# Side-chain changes in a minibinder against the Orc1 BAH domain

The target is the BAH domain of origin recognition complex subunit 1 from Candida albicans. Its site spans several strands, a short helix and adjoining loops, mixing hydrophobic and charged side chains.

Target sequence: EEFKVGDTIEITQGKGPEDPTTEYGLITEIKFGNSEFIEVIVDWFIRSSEIVGMPNDFFADNELLLTPFRSEVKFIDFIRPINVLSESQFADVVIDESNSHSTFLVKRATDNEGNFSDIFD

Starting 90-residue minibinder: MKSQEELFEELKKLAKENPELVKEAFEELVKEMKEKFGPRKDYKEFIEVLENSEPEEVIEEGRGEGRKILVILMQLLKKIKEKIKEKKKQ

Folding the sequences together gives this model.
């Protein structure tokens, strides 16, 4: 399976076999030439449900936000690509049980203090 | 410099300079998370750990933790800054 800069992916972040934690990231750099493992730099998304202090209807269902947080992750930890849509693209899509785990709206970014800014097409 | 390093350093500074304000903000954040995340199994244990932690411990653990703790620390910083603004208006 091939991945490239600009792809959006689900990545395992669990700390053991009983920890099913996964997170979503945007690939910004791929480090070739490492010995046993290809390592990748991702910018993290957060789920809108992780943000407190906003009205319940402030965010769309299936909305993620792009954060300035980044990590080096191992290619072996990638699970699957996800489908990240702009606001205009998301308007054309019906979310149902077949795609709700893999299709997301991103229309906002955060800074490191949790202030929002818009992402325009 | 990475945005998370700036987040950690600012939180460490604030915790040293005004530990009571940071603790107050942290406790409010954890309460809000408990109210919002309610009976979700994937967050219940995490929230219980936070309820039993001092904010300095969480900030230090955040340097070595994954994305979930960074989101908490981001929101903590926002809440601390809001409380600082509120106190300056009084």
């Amino acid at each position: 399976e091939e991945f490239k800069v600009g792809d959006t992916i689900e990545i395992t972040q669990g700390k053991g076999p009983e920890d099913p934690t996964t997170e979503y990231g945007l690939i910004t750099e791929i480090k070739f030439g490492n010995s046993e493992f290809i390592e990748v730099i991702v910018d993290w998304f957060i789920r809108s449900s992780e943000i407190v202090g906003m009205p319940n209807d402030f965010f769309a269902d299936n909305e993620l936000l792009l954060t300035p947080f980044r990590s080096e992750v191992k290619f072996i930890d990638f699970i699957r690509p996800i489908n990240v849509l702009s606001e205009s693209q998301f308007a054309d899509v019906v979310i149902d049980e077949s795609n709700s785990h893999s299709t997301f709206l991103v229309k906002r970014a955060t800074d490191n203090e949790g202030n929002f800014s818009d992402i325009f097409d | 410099m990475k945005s998370q390093e700036e987040l950690f350093e600012e939180l460490k500074k604030l915790a040293k300079e005004n530990p009571e304000l940071v603790k107050e903000a942290f406790e409010e954040l954890v309460k809000e998370m408990k109210e919002k995340f309610g009976p979700r199994k994937d967050y219940k244990e995490f929230i219980e750990v936070l309820e039993n932690s001092e904010p300095e411990e969480v900030i230090e653990e955040g340097r070595g933790e994954g994305r979930k703790i960074l989101v908490i620390l981001m929101q903590l910083l926002k809440k601390i800054k809001e409380k600082i603004k509120e106190k300056k208006k009084q």

All structures and effects on binding come from computation rather than experiment. Each variant is built on, and compared with, the best design so far.

## Binder helices 1 and 5 and nearby loops

The first variant is Q4D/Q75I. Binder Q4 hydrogen-bonds to the target backbone at R70, and Q75 does so at E50 and V52. Predicted affinity is far lower. D4 only grazes target F69, and I75 rests against target V52. The lost hydrogen bonds probably matter, though neither change is isolated.

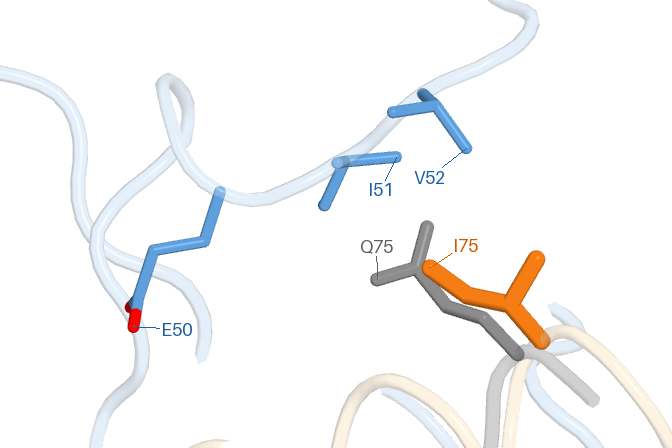
Q75I beside target E50, I51 and V52, with the old side chain gray, the new one orange and target residues blue. Each close-up shows one of several predicted models, with close polar atoms joined by dashes; the text follows the consensus of the predictions, so the two can differ.

S3E lengthens and charges a side chain that lies against target P68. The change is predicted to be tolerated, without benefit, and is not kept. E3 still touches P68 and finds no charged partner.

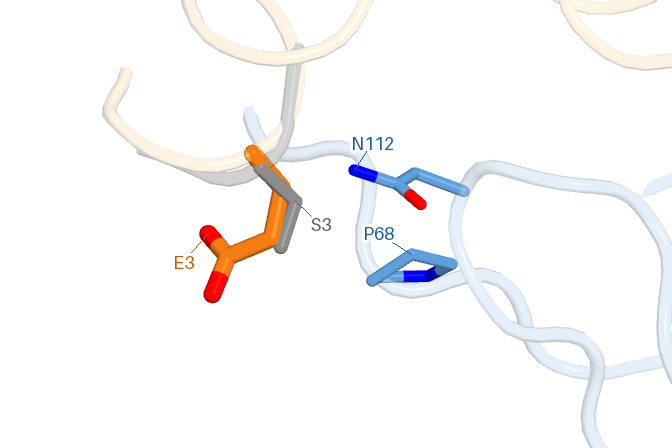
S3E near target P68 and N112.

In F37S/M74Y, the original phenylalanine contacts target S49 and E50, and the methionine contacts F69, T110, E113 and G114. The variant is predicted to bind worse. Y74 adds contacts, including a hydrogen bond to target T110, while S37 has no stable partner. Lost packing at 37 or excess bulk at 74 could be responsible.

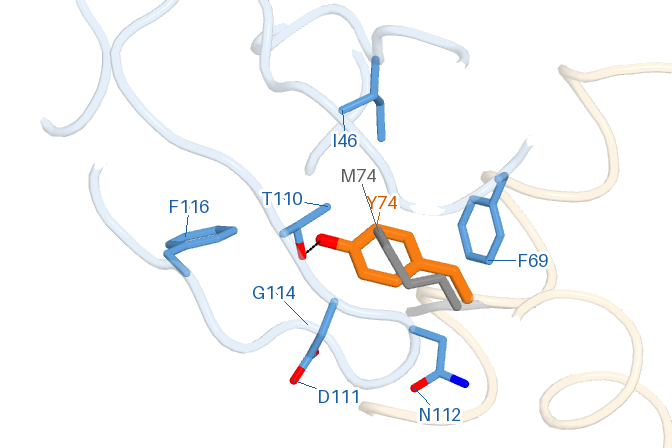
M74Y among target I46, F69, T110, N112 and G114.

E6N/E65M/Q75K replaces binder E6, which skims target N112; E65, which pairs with target K15; and the backbone-bonding Q75. The combination is predicted to be severely damaging. The binder cannot be placed reliably, so its new contacts offer no explanation.

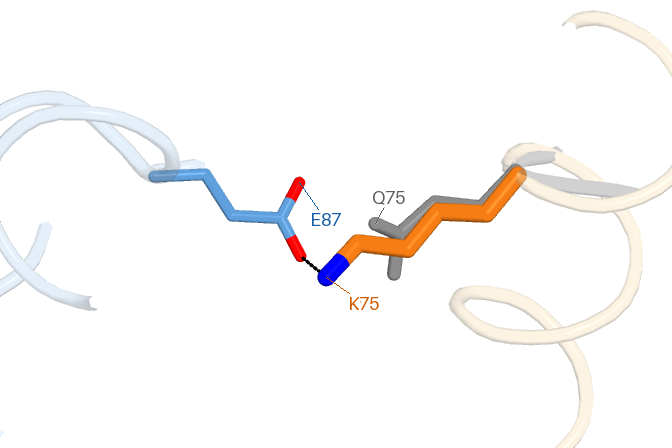
Q75K near target E87, with the old binder superposed on the new pose.

S3N/F37Q/K81R alters residues that meet target P68, S49/E50 and E113, respectively. Predicted affinity is slightly higher, and all three changes are carried forward. The N3 backbone hydrogen-bonds to target N112, Q37 bonds to the backbone of target S49, and R81 preserves the E113 salt bridge. The added hydrogen bonds may account for the gain.

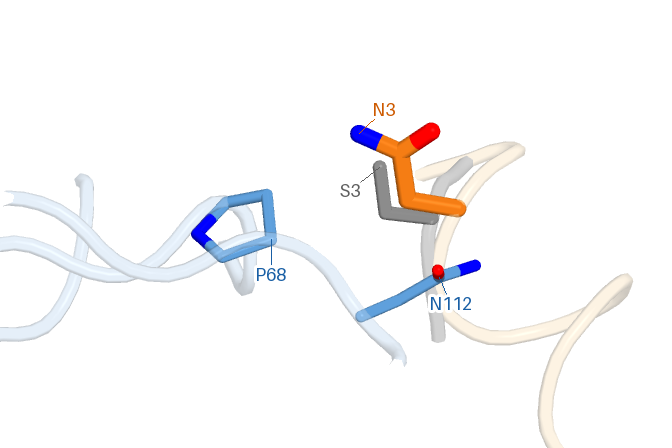
S3N beside target P68 and N112.

Next, N3F/Q75H puts rings in place of N3, which contacts target P68 and N112, and Q75, which bonds to target E50 and V52. This is predicted to destabilize the complex. H75 keeps both hydrogen bonds, but F3 moves to target R70, and binder M1 loses contact with target I41 and R70. The rearranged N terminus is a possible cause.

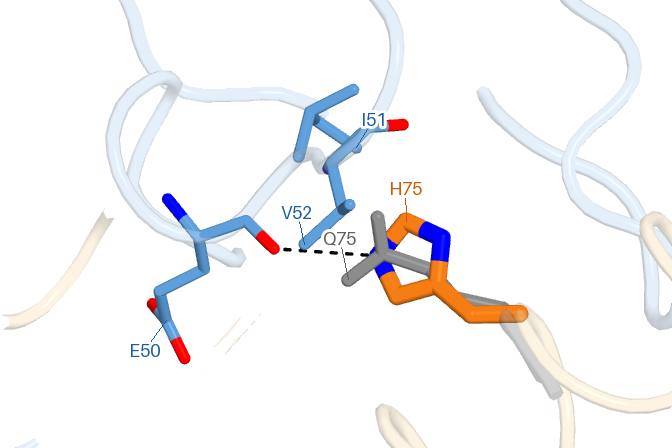
Q75H with target E50, I51 and V52.

N3Y alone replaces the same asparagine beside target P68 and N112. Predicted affinity is essentially unchanged, and N3 stays. Y3 touches P68 without the N112 hydrogen bond, suggesting that this bond is dispensable and that a ring can fit here.

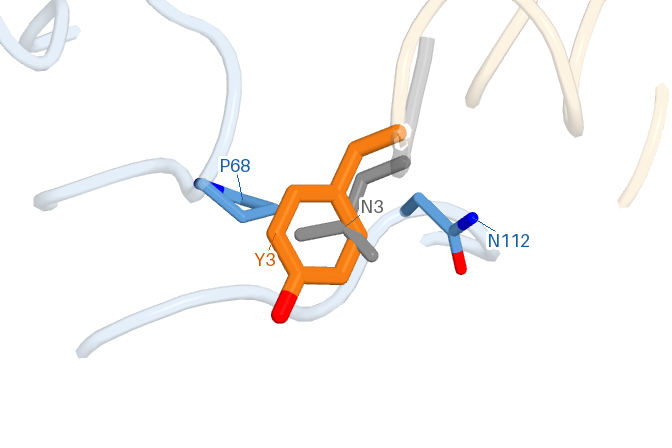
N3Y next to target P68 and N112.

G66L/Q75H changes a loop glycine that brushes target Q13, along with the glutamine bonded to target E50 and V52. The pair is predicted to be neutral and is not adopted. L66 reaches target K15, whose salt bridge to binder E65 disappears, and H75 bonds only to V52. Histidine seems able to do part of glutamine's job.

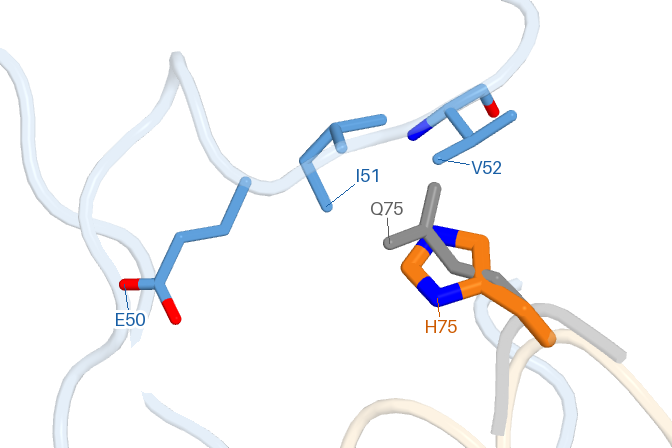
Q75H alongside target E50, I51 and V52.

## The hydrophobic patch around target I46 and F69

In R67F/L70V, the original arginine lies against target W44 and I46 and forms salt bridges with E23 and E50, close to the like-charged R47. The leucine touches target F69. The variant is predicted to bind better and becomes the best design so far. F67 contacts target E23, W44, F45, I46 and F69, V70 retains F69, and binder R40 now pairs with E23. Broader hydrophobic packing may help, but the smaller residue at 70 could also contribute.

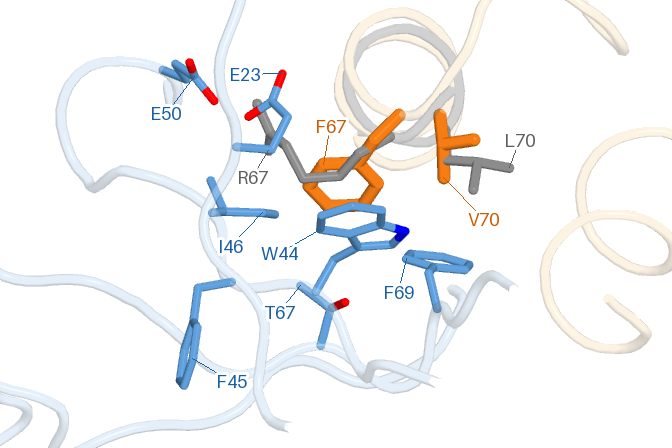
R67F/L70V with target E23, W44, F45, I46 and F69.

N3W/M74H/K78S follows. Binder N3 touches target P68, F69 and N112; M74 sits among target I46, F69, E113 and G114; and K78 bonds to the G114 backbone. The changes are predicted to destabilize the complex greatly. No dependable placement emerges, so a poor fit of polar histidine against the hydrophobic patch remains conjecture.

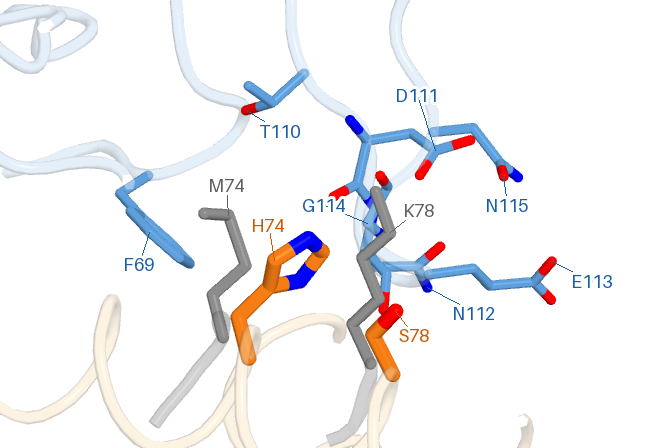
M74H/K78S near target F69, T110, E113 and G114.

## The rim and its borders with the patch

M33L exchanges a helix 2 methionine that touches target V52. It is predicted to be slightly advantageous and is retained. L33 contacts the same valine, while binder M1 gains target E72. The less flexible leucine may fit more snugly, although its contacts do not explain the gain.

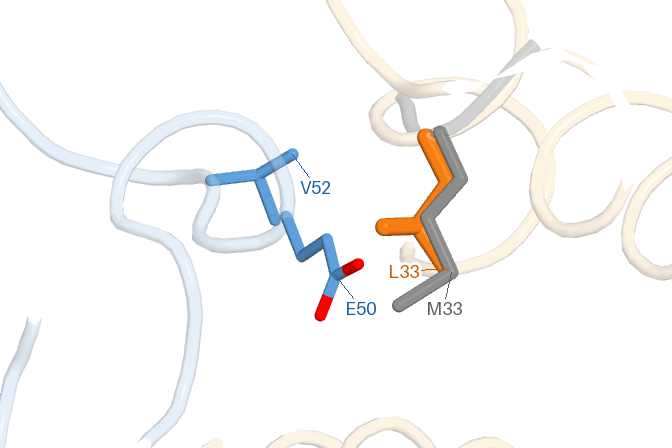
M33L beside target E50 and V52.

P39Q/G64Y affects two loop residues: P39 is barely within reach of target S49, and the G64 backbone bonds to target K15. Predicted affinity is lower. Y64 keeps that bond and Q39 has no lasting contact, but binder R40 loses its links to target T22 and E23. Removing proline may loosen the loop that positions R40.

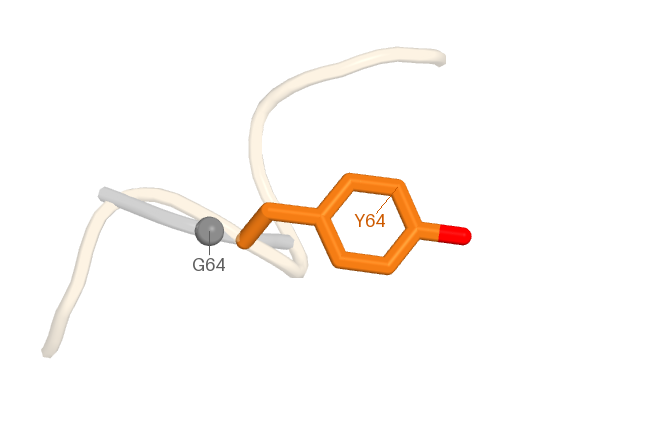
G64Y, with no target residue near enough to be drawn.

N3L/Y43N/M74H replaces N3, bonded to the backbone of target P68; Y43, bonded to that of E50; and M74, lying on target I46 and F69. The variant is predicted to bind far worse. The binder shifts: L3 loses steady contact, N43 bonds to target S49 and E50, and H74 leaves the patch for target N112. Both variants containing M74H fare very poorly, which suggests a need for a nonpolar residue here, though both also change position 3.

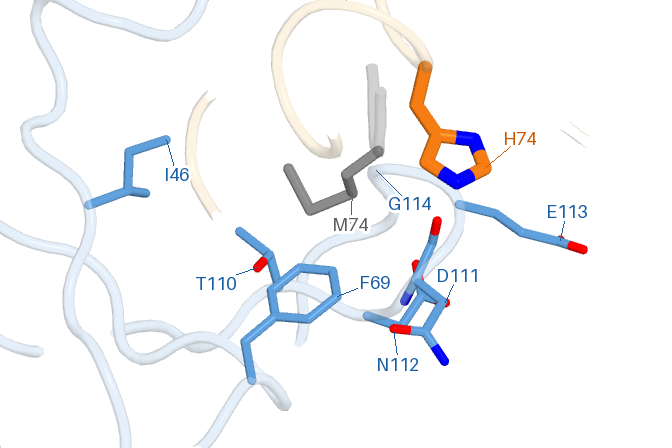
M74H with target I46, F69, N112 and E113.

Y43F/F67R removes the hydroxyl from the tyrosine bonded to target E50 and restores arginine where F67 covers target W44, F45 and I46. The pair is predicted to be tolerated, with no gain, and is not kept. F43 still touches E50, while R67 regains its salt bridges to target E23 and E50 and bonds to the F45 backbone. With V70 present, polar contacts at 67 can apparently substitute for aromatic packing.

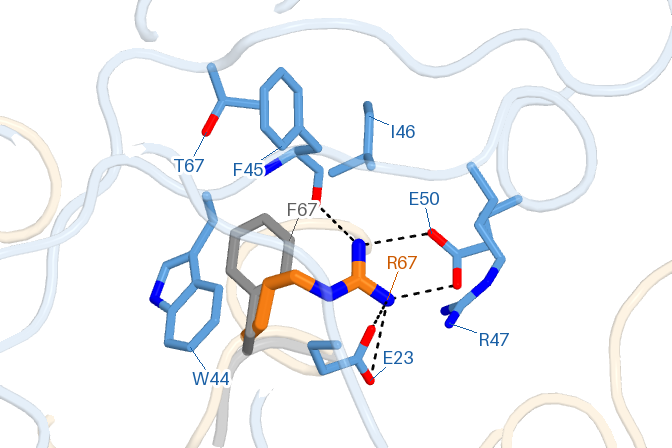
F67R among target E23, W44, F45, I46, R47 and E50.

G64Y/V71M enlarges the glycine bonded to target K15 and the valine resting on target I46. The combination is predicted to be damaging. Y64 retains the backbone bond, M71 reaches target E50 as well as I46, and binder Q4 loses its bond to target R70. Crowding at 71 is possible, but G64Y appears in two unfavorable variants, so that loop may prefer glycine.

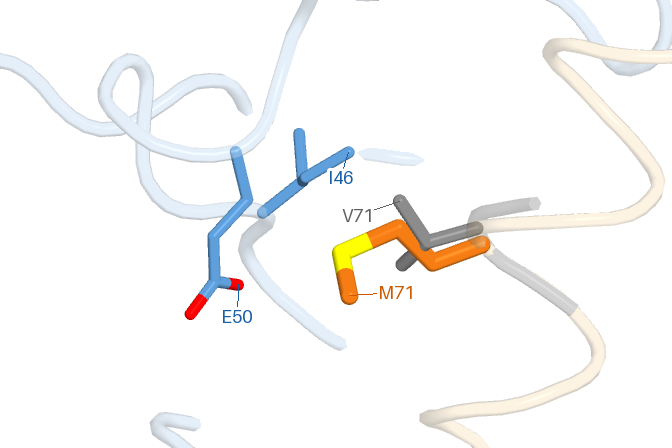
V71M beside target I46 and E50.

## The interface as a whole

The best design overall carries S3N/M33L/F37Q/R67F/L70V/K81R. It is predicted to bind far better than the starting design, with a confidently modelled interface.

Final sequence: MKNQEELFEELKKLAKENPELVKEAFEELVKELKEKQGPRKDYKEFIEVLENSEPEEVIEEGRGEGFKIVVILMQLLKKIREKIKEKKKQ

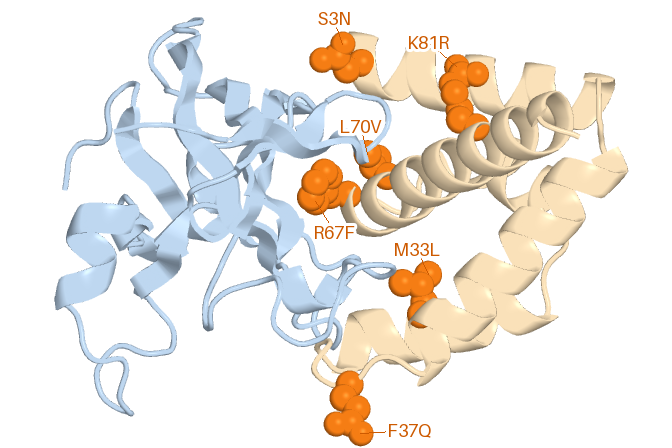
The final complex, with the target pale blue, the binder pale orange and side chains that differ from the start as orange spheres.

The predictions favor a hydrophobic center, with binder L7, F67, V70, V71 and M74 covering target I46 and F69, and L33 against target V52. Arginine is also tolerated at 67, at least alongside F43. Around this center, they favor polar residues that hydrogen-bond to the target backbone, namely binder N3, Q4, K36, Y43, Q75 and K78, although position 3 accepts several side chains. Positive residues at binder 40 and 81 complement target E23/E50 and E113.

The predictions argue against isoleucine or lysine at 75, histidine or tyrosine at 74, and tyrosine at 64. Each appears only with other changes, so these cautions remain inferences.